The target is a Roadblock/LC7 domain-containing protein from Myxococcia, or possibly one domain of it.

Target sequence: MQIADVSASDRRNRRSDDLATALRFLLAAQRDRAGLTHLILADSEGMLIAWDGDAAECEELAAYAPFIARGEGYVLDSRRLAGVSVHTFKVRNDEELLLLLRGPGEADSLASTLLSSIEGVARILAR

The design begins as a helical minibinder of 64 residues: MILDLFHRIFYKLLRYAKNRKFKRLAIRYLRMFADASDEEQEKVFEEFMEELKEEFPEVFEEFL

A model of the two together, with the target as the first chain:
């Protein structure tokens, strides 16, 4: 009994895994290049899409990202925000995403990493 | 006050962040607190605790 193991569900899962893998690879490369402790892509609700860094810390920081992006950081413990910056950008005109960076570098020294990361994310999510 | 109490609870709850259903609950209430007036905060807190008790009773019991 040799029946084909491939299904439509498997093809959809492989595409989703390919996107997630591409995003994680991009973030890992940018995190390493910039010397960051965390690089996180989250949706506007604070749910992780992709990340590189300690997993538990990334979950926590992603939850904070929408508040930081709106200037509502006062709701959060300021010590948990050390070295954190959050940047809002749009993909496909209808979806707003959050990129959170954490690390020892100065914000202006990270401009290249920020632009490269946003551009790479937009390309991956476009196809 | 009420906000401080919620922050203590919220930070304890972040260790459950791997549970996506729980994380969405916690984030939704943090946003409701951020938007609430002083008069609304007690109601928001009561709603949070009731939903926590119903949906995540083992987590709720950590605050007894």
């Amino acid at each position: 009994m040799q029946i084909a193991d491939v299904s439509a569900s498997d093809r959809r899962n492989r595409r989703s895994d390919d996107l997630a893998t591409a995003l994680r690879f991009l973030l890992a490369a940018q995190r390493d290049r910039a010397g960051l402790t965390h690089l996180i892509l989250a949706d506007s609700e604070g749910m992780l899409i992709a990340w590189d860094g300690d997993a538990a810390e990334c979950e926590e920081l992603a939850a904070y990202a929408p508040f930081i992006a709106r200037g509502e950081g006062y709701v959060l413990d300021s010590r948990r925000l050390a070295g954190v910056s959050v940047h809002t950008f749009k993909v496909r005109n209808d979806e707003e995403l959050l990129l959170l960076l954490r690390g020892p570098g100065e914000a202006d020294s990270l401009a290249s990493t920020l632009l490269s990361s946003i551009e790479g994310v937009a390309r991956i999510l476009a196809r | 006050m009420i906000l401080d109490l919620f922050h203590r609870i919220f930070y304890k709850l972040l260790r459950y962040a791997k549970n996506r259903k729980f994380k969405r609950l916690a984030i939704r209430y943090l946003r409701m607190f951020a938007d609430a007036s002083d008069e609304e905060q007690e109601k928001v807190f009561e709603e949070f605790m009731e939903e926590l008790k119903e949906e995540f009773p083992e987590v709720f019991e950590e605050f007894l």

The site runs along a target helix carrying A56, E59, E60, A63, Y64 and F67. It is flanked by a loop with D43, E45, G46 and M47, and by a stretch from V75 to R80. All structures and binding effects here are computed, not measured. Each mutant is made from the best binder so far, which I call the parent.

We begin with F60Y, in the binder's fourth helix, where the phenylalanine has no lasting contact with the target. In silico, F60Y should leave affinity about the same. The tyrosine also stays clear of the target, which probably explains why its hydroxyl matters so little. The parent is kept.

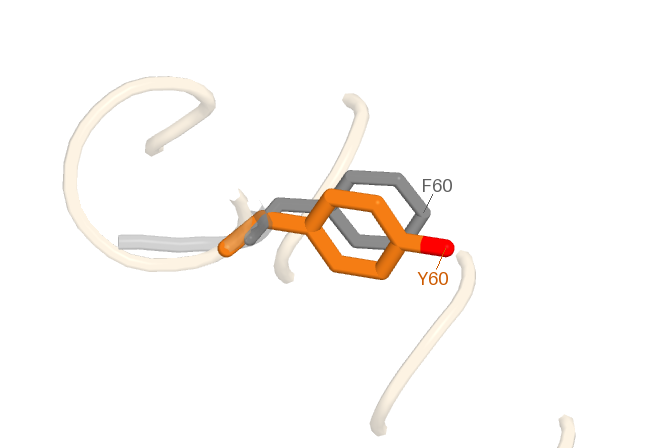
F60Y, with no target residue close enough to draw; close-ups show the old side chain in gray, the new in orange and target residues in blue. Each close-up shows one of several predicted models, with close polar atoms joined by dashes; the description keeps to bonds found in a majority of the models.

Next is Y11S/K23E. In the first helix, Y11 rests against target D77 and R80 and hydrogen bonds to the D77 backbone. In the second, K23 forms a salt bridge with target E59, bonds to the backbones of G46 and E59, and touches M47 and A63. With Y11S/K23E in place, predicted binding falls. No reliable pose emerges. Serine removes a broad ring and glutamate would face another acid, so either could be responsible.

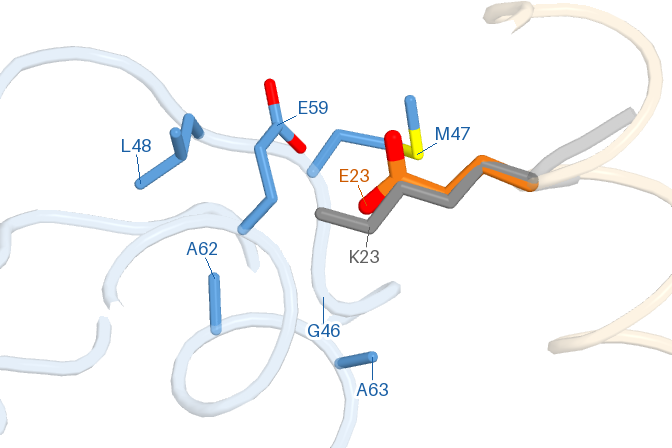
K23E, laid onto the parent's pose, near target G46, M47, E59 and A63.

R15Q/F22E changes a residue in each of the first two helices, neither in steady touch with the target. As far as predicted binding goes, the pair is beneficial. Q15 settles against target A56, while E22 makes no contact. Elsewhere, binder D4 pairs with target R79, though it also nears the acidic D77, and binder H7 meets target Y64. Binder K23 and Y11 give up some contacts. A neutral amide may fit beside A56 better than a long, charged arginine, but this mutant cannot separate the mutations. It becomes the parent.

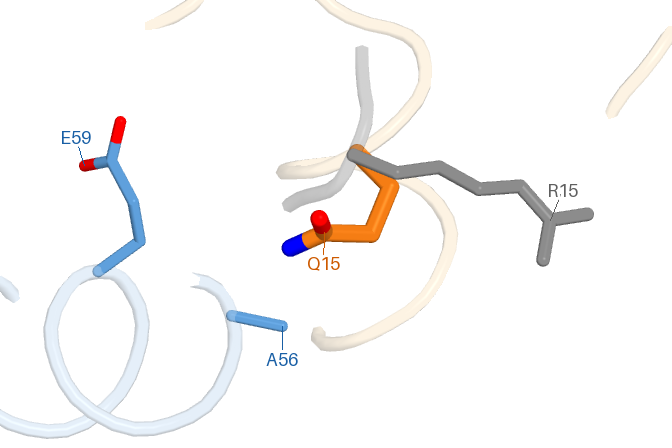
R15Q, with the old binder laid onto the new pose, near target A56 and E59.

I27H alters the second helix, where isoleucine lies against target A63. It may render the binder more potent than the parent at binding the target, by the prediction. Histidine keeps A63, adds packing with target G46 and M47, and hydrogen bonds to the E45 backbone. A flat ring with polar nitrogens seems well suited to this meeting of helix and loop, since it can both pack and bond. H27 is carried forward.

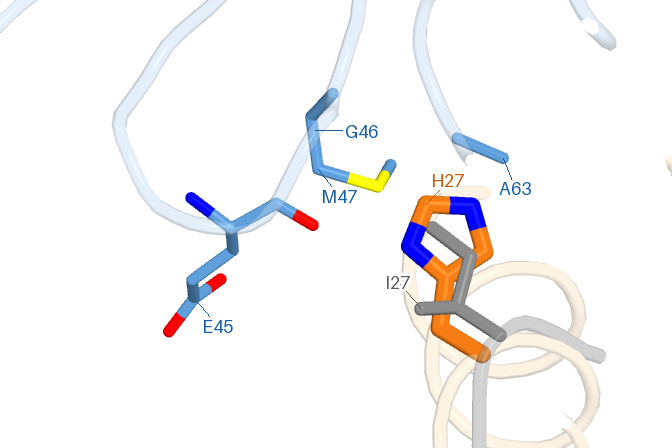
I27H among target E45, G46, M47 and A63.

Q15R/F63V restores arginine where Q15 now just grazes target A56, and shrinks a fourth-helix phenylalanine that lies away from the interface. Applied to this binder, it yields a much looser predicted binder. R15 also only grazes A56 and V63 touches nothing on the target, but binder H7 loses its hydrogen bond and packing with target Y64. The arginine could be at fault, or valine could weaken the binder's own fold.

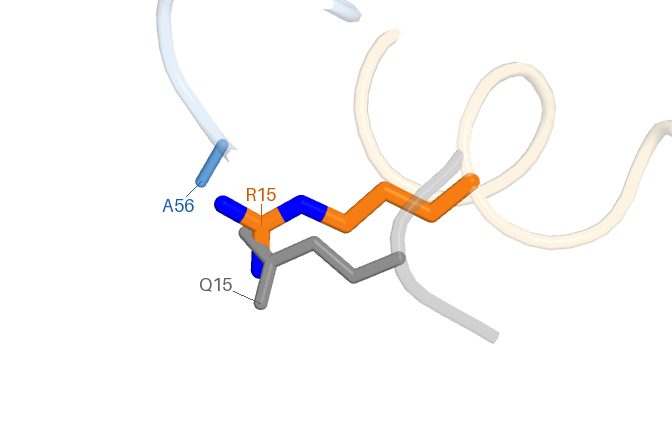
Q15R beside target A56.

L5E/R8D puts acids at first-helix positions with no regular target contact. If I had to sum up its predicted effect in a word, it'd be better. Neither acid makes a steady contact, but binder I2 now packs against target V75, and their backbones hydrogen bond. Meanwhile, binder R24 loses its salt bridge to target E45, and binder A34 leaves V75. Extra negative charge may suit the neighborhood of target R80, though any benefit looks indirect. Both mutations join the parent.

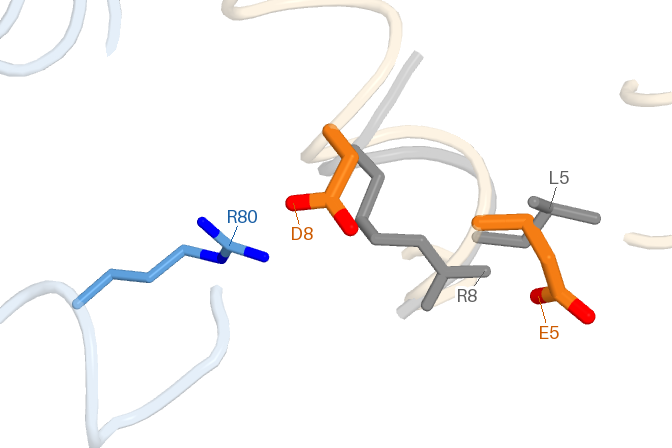
R8D and L5E, with target R80.

F10Y/L14F enlarges neighbors on the first helix: F10 sits on target A63 and Y64, and L14 on target E59 and E60. In silico, it should lower affinity sharply. The mutant has no dependable pose. An added hydroxyl and a bulkier ring may overcrowd a close fit between helices, though their separate effects are unknown.

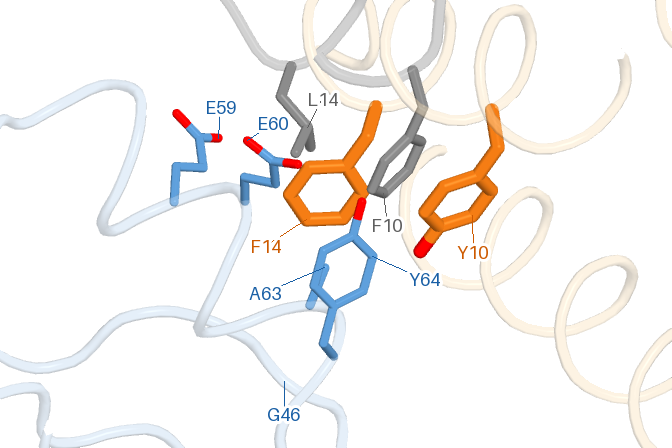
L14F and F10Y near target E59, E60, A63 and Y64.

Q15R/N19S changes the glutamine resting on target A56 and a loop asparagine that stays off the target. With both in place, predicted binding drops steeply. R15 forms a salt bridge with target E60 and S19 brushes target M47, but the pose shifts and binder I2 comes away from target V75. A new salt bridge, it seems, need not make up for a disturbed fit.

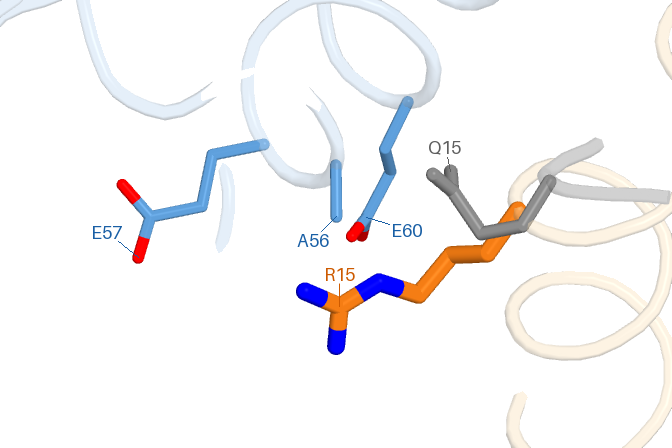
Q15R, with the old binder laid onto the new pose, near target A56, E57 and E60.

L30I/R31K makes conservative swaps in the second helix. L30 nestles against target A63, Y64 and F67, while R31 sits near the like-charged target R70. For predicted binding, the pair is strongly detrimental. I30 keeps the same partners and K31 skims F67, yet binder I2 loses target V75. Isoleucine branches closer to the backbone and might seat the helix differently, but the local contacts do little to explain the drop.

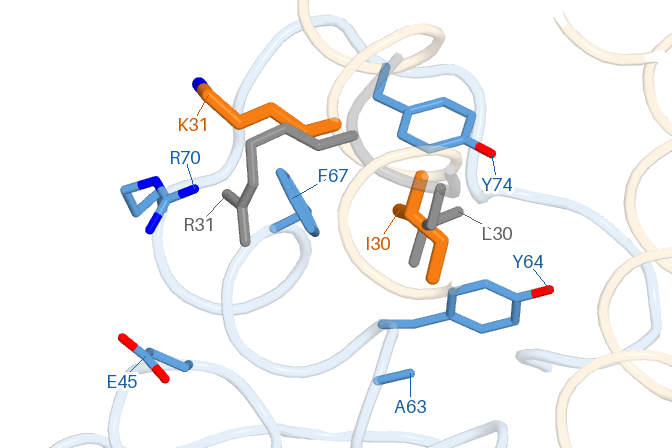
L30I and R31K near target A63, Y64, F67 and R70.

D8Q/Q15V neutralizes an aspartate with no steady partner and replaces the glutamine on target A56. The model suggests it may render the binder far less potent than the parent. Q8 makes no contact and V15 still meets A56, but binder I2 again lets go of target V75. The cause could be the lost charge, or valine's poorer fit in a helix.

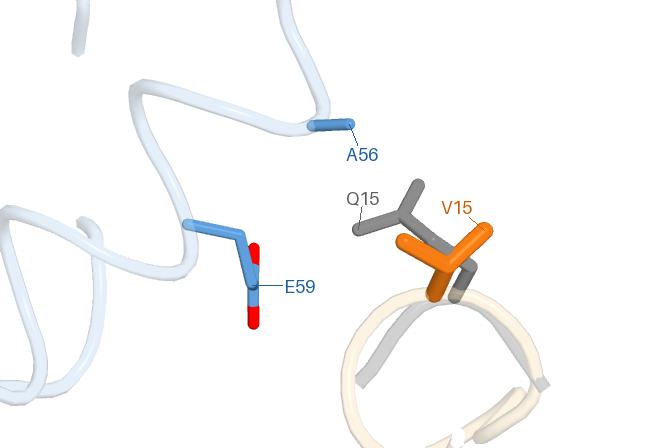
Q15V near target A56 and E59.

Now comes Q15R alone, at that same contact with target A56. Applied to the parent, it yields a far looser binder in the prediction. Arginine still packs against A56, and binder R24 regains its salt bridge with target E45, but binder I2 loses target V75 and binder H7 loses target R80. This isolates a preference for glutamine over arginine, and suggests that position 15 contributed to the earlier gain from R15Q/F22E. Perhaps the longer side chain nudges the helix, though the local contacts don't show how.

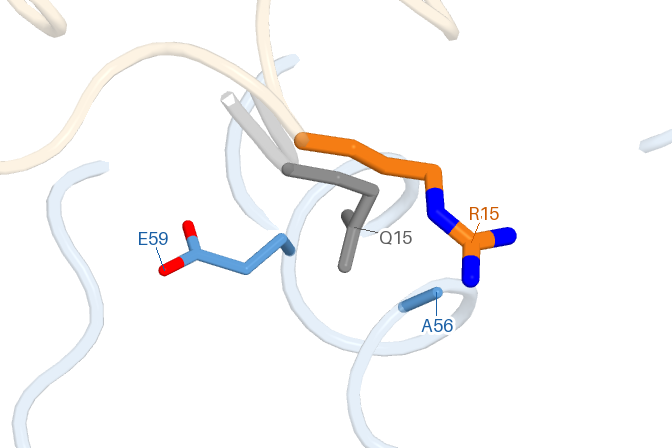
Q15R near target A56 and E59.

N19S is also tried alone, at the loop position with no settled target contact. In a word, its predicted effect is neutral. Serine stays off the target too, which points to arginine as the likely problem in Q15R/N19S. The parent keeps N19.

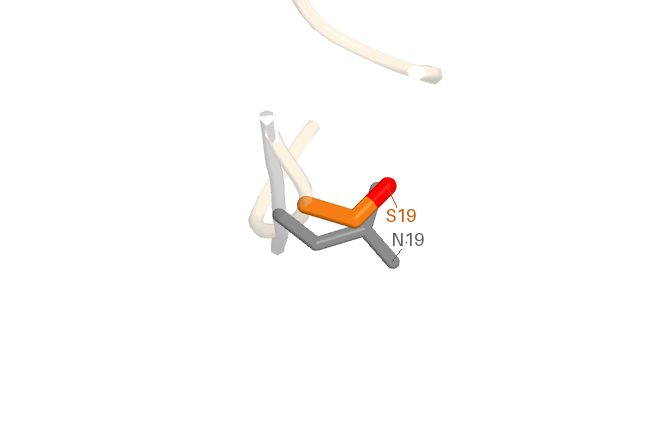
N19S, with no target residue close enough to draw.

F10R/L30F changes residues that both lie on target A63 and Y64, with L30 also reaching F67. In silico, it should greatly reduce affinity. No convincing pose is found. Arginine would bring a charge into a largely nonpolar patch, and phenylalanine may be too large for the space at position 30.

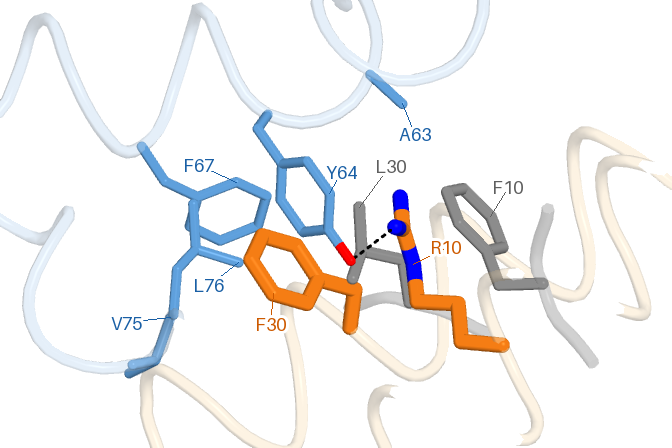
L30F and F10R near target A63, Y64, F67, V75 and L76.

F10Q/L14A trims the side chains that cover target A63 and Y64, and E59 and E60, respectively. With it in place, predicted binding falls a long way. Q10 scarcely reaches Y64, and A14 keeps only E60. The pose moves and binder I2 separates from target V75, while binder R20 finds a salt bridge with target E45. The loss of nonpolar surface probably leaves the first helix poorly seated.

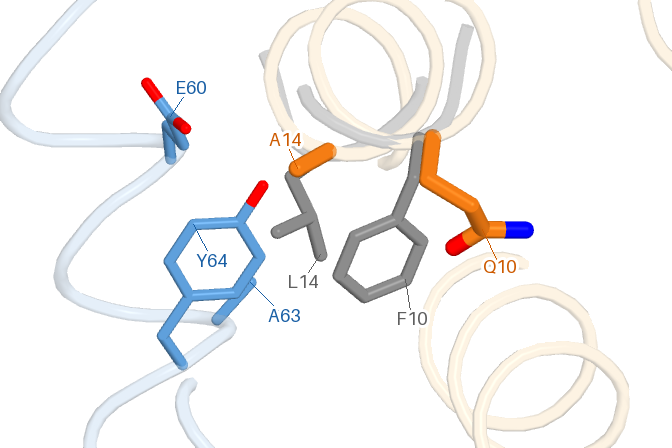
L14A and F10Q, with the old binder laid onto the new pose, near target E60, A63 and Y64.

F10L/K23Y replaces the ring on target A63 and Y64, along with the lysine that packs and pairs with target E59. As far as predicted binding goes, it is highly detrimental. The mutant yields no trustworthy pose. Leucine is nonpolar but may not fill the ring's space, and tyrosine cannot form the salt bridge. Either loss might be enough.

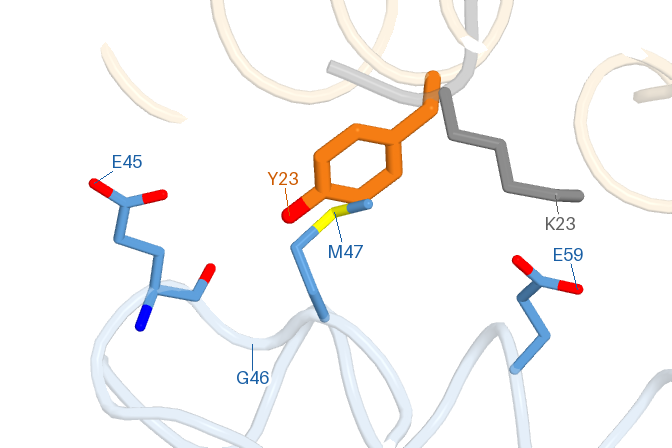
K23Y, laid onto the parent's pose, near target E45, G46, M47 and E59.

I2L/R20K changes the isoleucine that packs and bonds with target V75, and a second-helix arginine that pairs with target D43 and leans on M47. By the prediction, it may render the binder much less potent. L2 has no steady contact, and K20 keeps M47 but loses the salt bridge. Isoleucine's branching may favor an extended backbone beside V75, and arginine's broad tip may reach D43 more readily than lysine does.

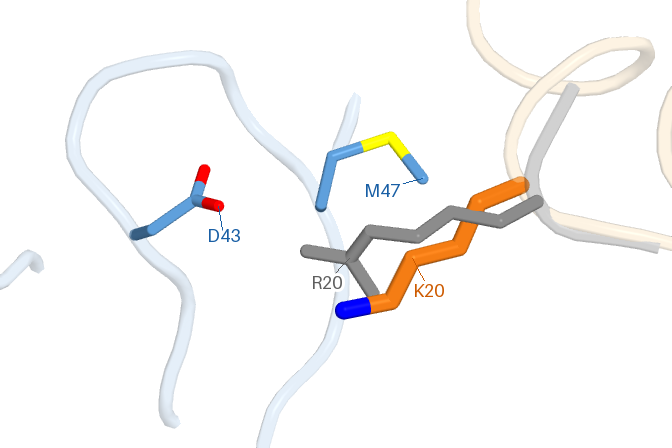
R20K near target D43 and M47.

The best design overall carries L5E/R8D/R15Q/F22E/I27H. It is predicted to bind far better than the starting design, with a confidently modelled interface.

Final sequence: MILDEFHDIFYKLLQYAKNRKEKRLAHRYLRMFADASDEEQEKVFEEFMEELKEEFPEVFEEFL

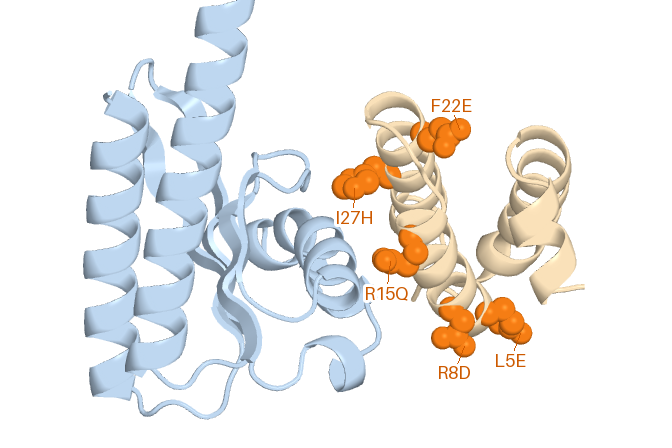
The final complex, with the target in pale blue, the binder in pale orange and side chains that differ from the start as orange spheres.

What does this target want? The predictions favor a close nonpolar fit along its helix: binder F10 and L30 over target A63 and Y64, and binder L14 against target E59 and E60. Larger, smaller and more polar replacements all fare badly, though always as paired mutations.

Around that center, the clearest preferences are histidine at binder position 27, which packs and bonds with the target's E45 to M47 loop, and glutamine rather than arginine at 15, beside target A56. The predictions also favor keeping binder R20 and K23 opposite target D43 and E59, and the acidic pair E5 and D8, although none of these is tested alone.

Finally, they favor binder I2 held against target V75 by both side chain and backbone, a contact missing from many of the weaker mutants. Avoid reshaping the central packing or trading it for a new salt bridge, and don't assume that a conservative swap at the interface is harmless.